How does a binder grip a surface where acidic side chains lie right beside greasy ones? Covering the hydrophobic groups is usually favorable, but burying a carboxylate costs it its water, and a polar partner must make up the loss. Our target, alanine-phosphoribitol ligase from Bacillaceae, offers such a site on a helical stretch and its adjoining loop. The binder is a nanobody. All structures and binding effects described here are predictions, and none has been measured.

Target sequence: MNKEEFIEVAKEIVESDKLELESSFKELGMDSTHVIELLIEYEVEYNIDILDDNLNLDDIKTLGDAYDYISKLVSTK

Starting nanobody: QVQLQESGGGLVQAGGSLRLSCAVSGITESFNNMYWYRQAPGKQRELVAIINRGGKTLYADSAKGRFTISRDNTKNTVYLQMDNLKPEDTAVYYCNARHQGTRYWGQGTQVTVSS

In silico complex, binder last:
Amino acid sequence: MNKEEFIEVAKEIVESDKLELESSFKELGMDSTHVIELLIEYEVEYNIDILDDNLNLDDIKTLGDAYDYISKLVSTK
Amino acid sequence: QVQLQESGGGLVQAGGSLRLSCAVSGITESFNNMYWYRQAPGKQRELVAIINRGGKTLYADSAKGRFTISRDNTKNTVYLQMDNLKPEDTAVYYCNARHQGTRYWGQGTQVTVSS
């Protein structure tokens, strides 16, 4: 899965020009609902269901964690 | 064409309950994911709950413990049971569904919770 494309989609939602996979959702001011809404945007882009696997929001603290979760869903469909 | 129609909104006293329905027409198969969102006056639209085709659910923090999303795939209908309602739950509630990579929105149903 292309990391640069993943980040570009996130920039439109998070409204930040300086997103990296290391970026922390807490430092970006995002609560758990904001993180869920971010993940939902990838459902259309990659034609996946974010509930197809066990989603544990405690494990999704950075953009890179979100990338790893979405990548897993894409690889297993 | 795919159409979503919410119903079940209304005026209710704090502590009361409402059951919202969203009927989907224009397709012959079950939707993948179905969602409830809400928008209070002067606020951005926010997620309330998600349910997938298999019945797995995810709730926003504001809804946990009080709201229950469910679906009937044979009727292409999603429900939101809202219990212990509070004035801050006052909003227009929207259902949303995904089908073949496209998001569809309903027109919304007003929920008003008086103290």

Numbering runs sequentially along each chain, without an antibody scheme. At the start, the binder's Y35, L47, I50, K56 and L58 cover a hydrophobic patch formed by the target's I36, I40 and L51. Its N33, Y35, N52 and R98 meet the target's acids E43 and D49. Each mutant is built on the current lead and compared with it.

The first mutant changes H to L at position 99, and computed binding goes up. Neither side chain in this CDR3 position holds a lasting contact with the target, so the interface offers no explanation. This becomes the current lead.

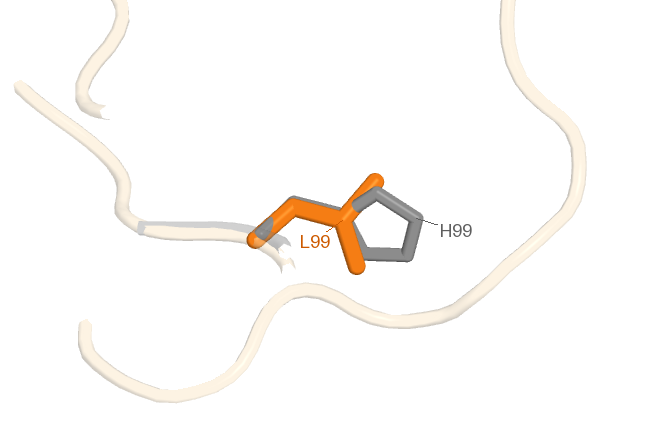
H to L at binder position 99, with no target residue near enough to draw; close-ups show old side chains in gray, new ones in orange and target residues in blue. In every panel, a dashed line is a polar contact in that particular model; the text follows the consensus of the predictions, so the two can differ.

With Y to R at position 35 and G to T at 101, the modelled interface deteriorates. R35 still touches the target's I40 and replaces a hydrogen bond to E43 with a salt bridge, while T101 only grazes the target. The binder's R103 gains a salt bridge to target E41, but N33 and K56 lose their hydrogen bonds to the target's loop. New ion pairs need not repay losses elsewhere.

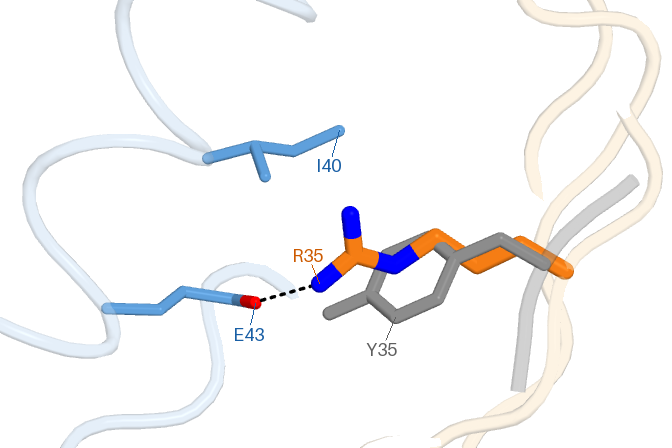
Y to R at position 35, beside target I40 and E43.

Next come N to R at 33, Y to F at 35, R to Y at 98 and G to S at 101, and predicted affinity decreases sharply. R33 pairs with the target's E43 and D49, but F35 and Y98 give up their polar bonds to E43, and S101 has no persistent contact. The binder shifts, and its L47 leaves the target's E37 and I40. No single mutation can be blamed.

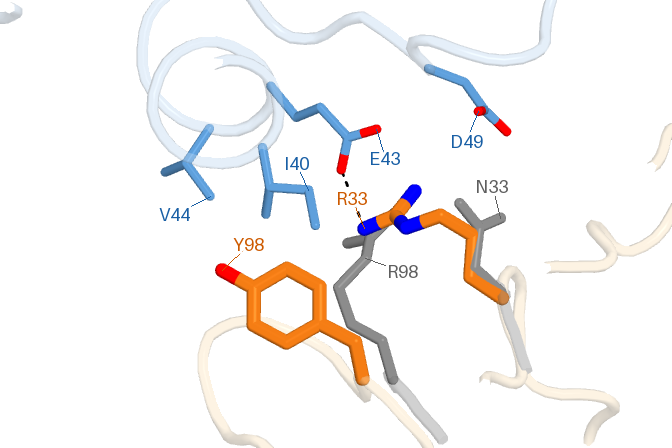
R to Y at 98 and N to R at 33 near target I40, E43, V44 and D49, with the old binder overlaid on the new pose.

Taken alone, N to R at position 33 ranks far worse. Salt bridges to the target's E43 and D49 replace asparagine's hydrogen bonds, yet the binder's Y35 comes off target I40 and its L47 comes off E37. Accommodating the large guanidinium group may disturb the neighboring fit.

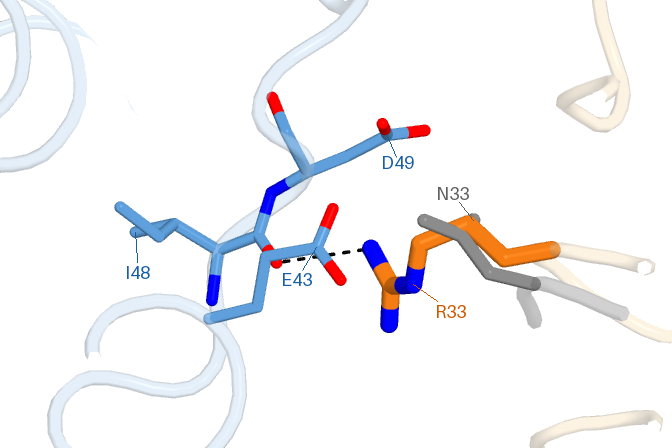
N to R at position 33, with target E43, I48 and D49.

Combining Y to H at 35 with R to K at 98 is predicted to diminish binding. H35 keeps tyrosine's contacts with the target's I40 and E43. K98 bonds to the target backbone but lacks the salt bridge to E43, and the binder's I50 loses touch with I40. Either loss could matter.

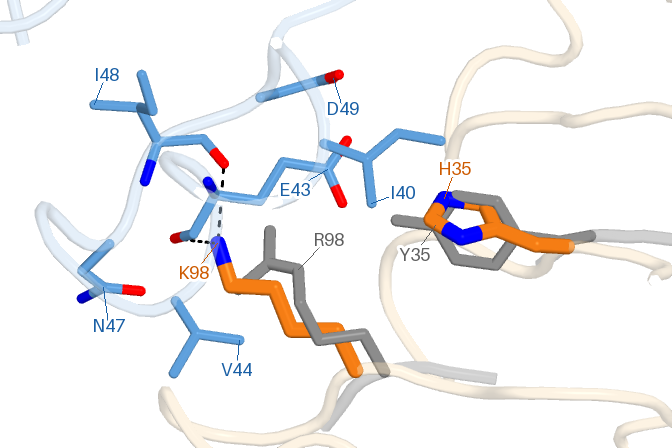
R to K at 98 and Y to H at 35, near target I40, E43, V44 and D49.

After G to E at 101 and R to W at 103, computed binding stays about level. E101, like glycine, only brushes the target's V44. W103 gives up a salt bridge to E43 and a bond to the I40 backbone, lying instead against I40 and V44. Hydrophobic contact may offset the polar losses. The current lead stays.

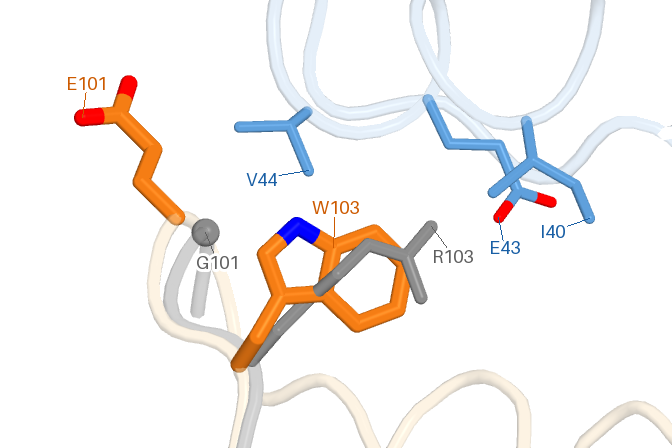
R to W at 103 and G to E at 101, beside target I40, E43 and V44.

The next mutant carries N to K at 33, M to F at 34, K to T at 56 and G to T at 101, and the modelled interface improves. K33 forms salt bridges with the target's E43 and D49 where asparagine made hydrogen bonds. T56 stays against target L51 without lysine's backbone bond, T101 rests on target N47, and position 34 remains out of contact. The binder's R98 trades its E43 salt bridge for hydrogen bonds to N47 and the E43 backbone. Lysine's slimmer tip plausibly suits the acid pair, but its contribution is not isolated. All four mutations enter the current lead.

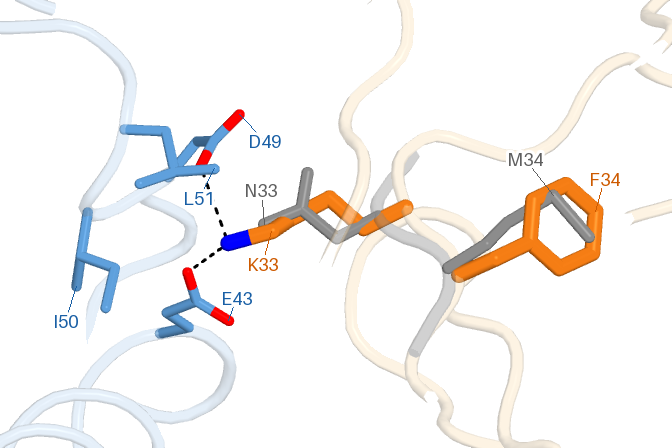
N to K at 33 and M to F at 34, with target E43, D49, I50 and L51.

Changing R to I at position 103 leaves predicted affinity essentially unchanged. Both side chains lean on the target's V44, which suggests that nonpolar contact is enough here. The current lead keeps arginine.

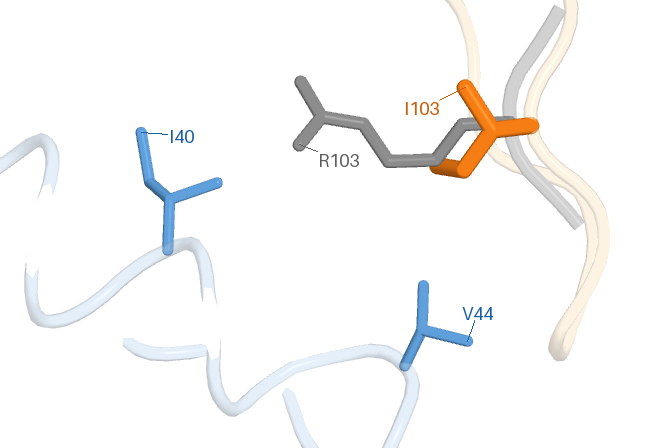
R to I at position 103, near target I40 and V44.

A mutant with Q to D at position 100 ranks about the same and is not kept. Either residue only skims the target's N47, so the added charge probably stays in water.

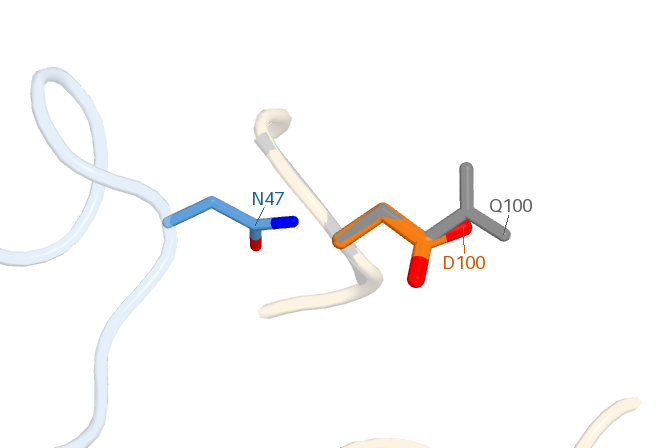
Q to D at position 100, next to target N47.

For R to K at position 98, computed binding holds roughly steady. Lysine loses the bonds to the target's E43 and I48 backbone but keeps the one to N47 and touches V44. The binder's R103 picks up a salt bridge to E43, perhaps compensating. R98 is retained.

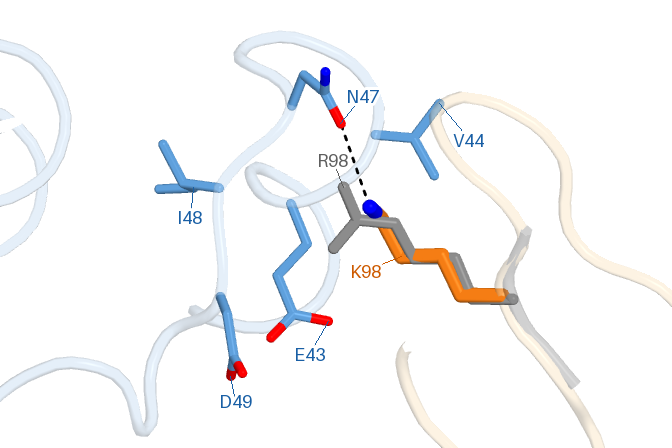
R to K at position 98, among target E43, V44, N47, I48 and D49.

Replacing N with R at position 52 is predicted to diminish binding greatly. Asparagine hydrogen-bonds to the target's D49 while resting on L51; with arginine, the binder cannot be placed reliably. The longer side chain may not fit, however attractive the nearby acids.

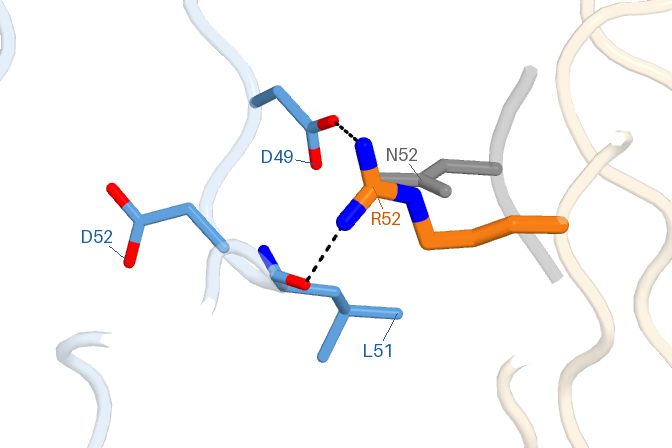
N to R at position 52, by target D49, L51 and D52.

When N to T at 52 accompanies R to H at 103, computed binding goes down steeply. T52 still touches the target's L51 but misses D49, and H103 scarcely reaches V44. The binder's K33, I50 and T56 also lose packing contacts. Since position 103 tolerates other residues, the missing amide at 52 is the likelier cause.

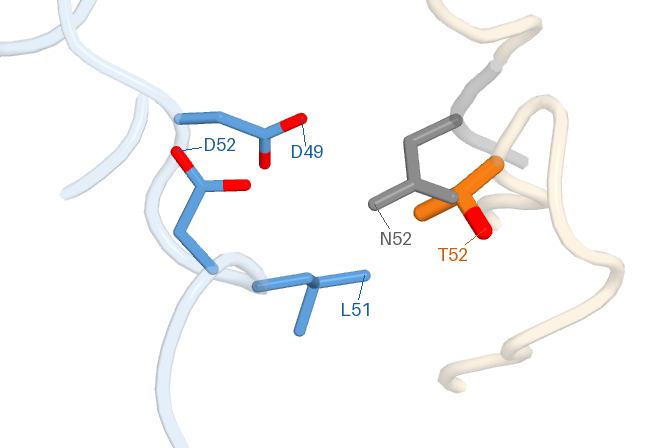
N to T at position 52, by target D49, L51 and D52.

The pairing of I to M at 50 and L to R at 58 ranks far worse. The original residues together cover the target's I36, I40 and L51, whereas the mutant yields no trustworthy docked arrangement. Putting a charge on this greasy patch may be costly, though methionine could also contribute.

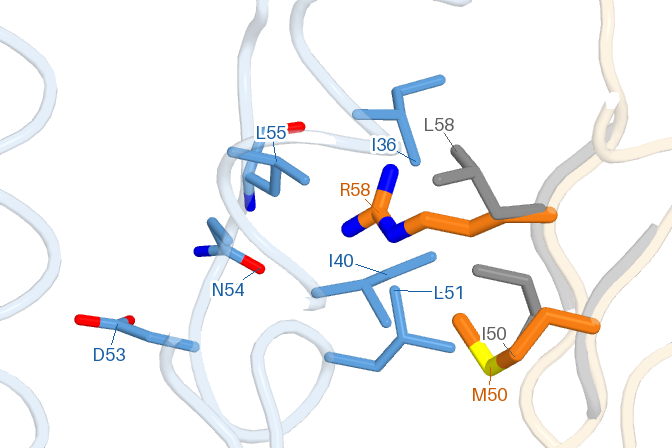
L to R at 58 and I to M at 50 near target I36, I40, L51 and L55, with the mutant overlaid on the earlier pose.

With I to L at 50, L to R at 58, T to D at 101 and R to Y at 103, predicted affinity decreases. L50 loses the target's I40, and R58 loses L51 while bonding to the L55 backbone. D101 slips off target N47, and Y103 adds a hydrogen bond to E43. The new bonds apparently fail to make up for the poorer packing.

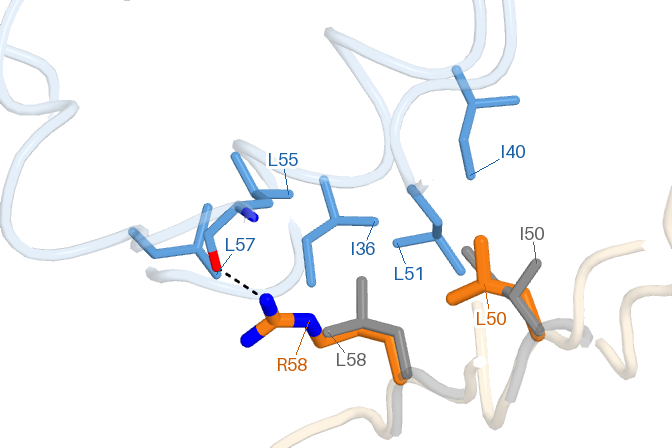
L to R at 58 and I to L at 50, with target I36, I40, L51, L55 and L57.

Exchanging K for R at position 33 makes the modelled interface deteriorate severely. Lysine bridges the target's E43 and D49, but arginine leaves the binder's placement uncertain. The charge is the same, so size or shape is the probable obstacle, as with the earlier arginine here.

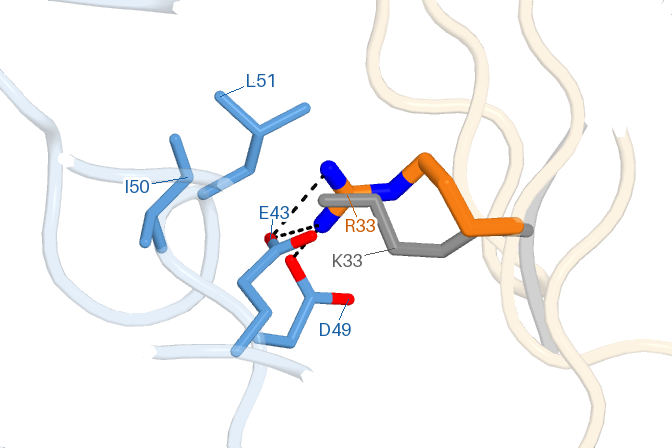
K to R at position 33, near target E43, D49, I50 and L51.

Computed binding goes down with L to F at 58 and R to Y at 98. F58 keeps the target's I36 but loses L51, as does the binder's N52. Y98 preserves hydrogen bonds to target N47 and the E43 backbone but drops the one to I48, and the binder's T101 leaves N47. These rigid rings may follow the surface less well.

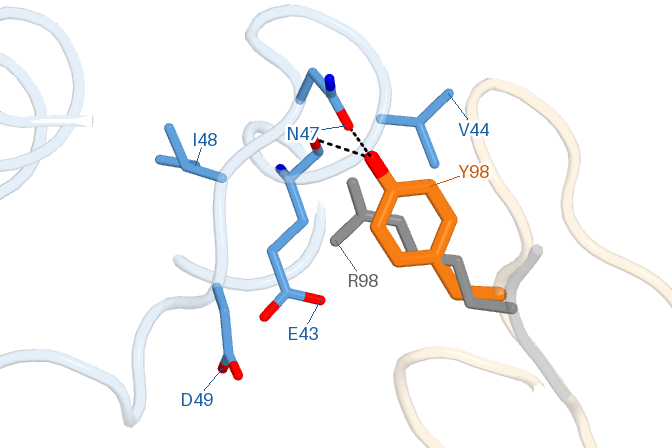
R to Y at position 98, among target E43, V44, N47, I48 and D49.

Introducing F to I at 31 and N to D at 32 is predicted to boost binding. Neither CDR1 position keeps contact with the target, before or after. An effect on loop shape is conceivable, but the contacts do not show a cause. Both mutations join the current lead.

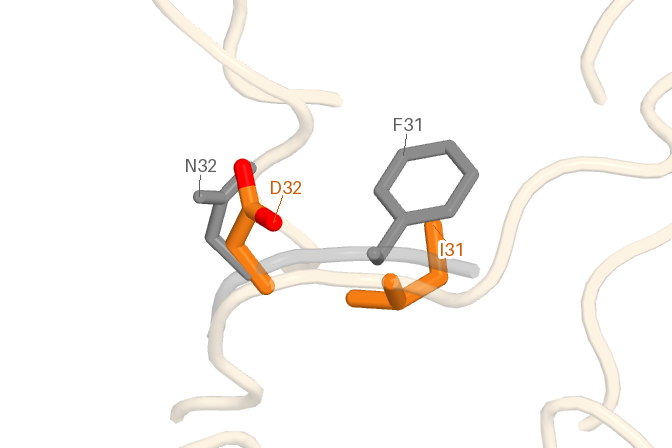
F to I at 31 and N to D at 32, with no target residue near enough to draw.

A mutant with K to N at 33, I to D at 50, T to Y at 56 and R to D at 98 ranks far worse. No dependable complex emerges. It removes the cations that pair with the target's E43 and D49, and puts acids where the binder met E43 and the hydrophobic I40 and L51. Repulsion and buried charge are plausible causes.

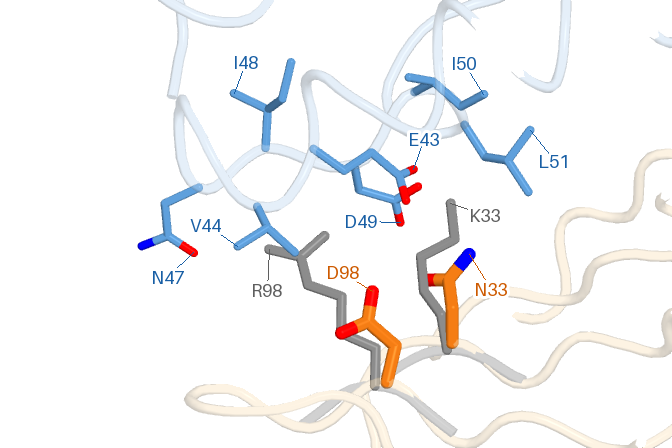
R to D at 98 and K to N at 33 near target E43, N47, D49 and L51, with the mutant overlaid on the earlier pose.

The best design is therefore the current lead, carrying I31, D32, K33, F34, T56, L99 and T101. It ranks far better than the start, and its interface is confidently predicted, with R98 again forming a salt bridge to the target's E43.

Final nanobody: QVQLQESGGGLVQAGGSLRLSCAVSGITESIDKFYWYRQAPGKQRELVAIINRGGTTLYADSAKGRFTISRDNTKNTVYLQMDNLKPEDTAVYYCNARLQTTRYWGQGTQVTVSS

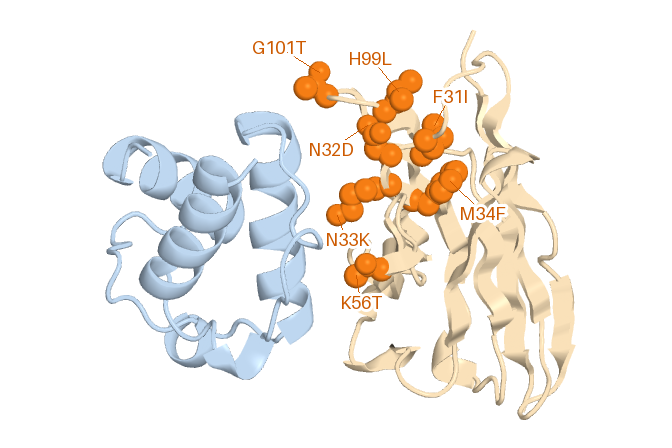
The final complex, with the target in pale blue, the binder in pale orange and side chains that differ from the start as orange spheres.

For this target, the predictions favor close hydrophobic cover bordered by well-fitted polar groups. The binder's L47, I50 and L58 supply branched aliphatic side chains for the target's I36, I40 and L51, with T56 at the edge. Y35 offers a ring to I40 and a hydroxyl to E43. The target's acids are best met by lysine at 33, asparagine's short amide at 52, and a long cation, arginine or lysine, at 98. The binder's D61 keeps a hydrogen bond to target S32, though its importance is untested. Positions 100, 101 and 103 appear more tolerant, and residues outside the interface can still affect computed binding.

The predictions argue against arginine at 33 or 52 and, less directly because the mutations come in groups, against charged residues at 35, 50 or 58 and aromatics or acids at 98. Even on this acidic surface, they favor added positive charge only where the surrounding packing survives.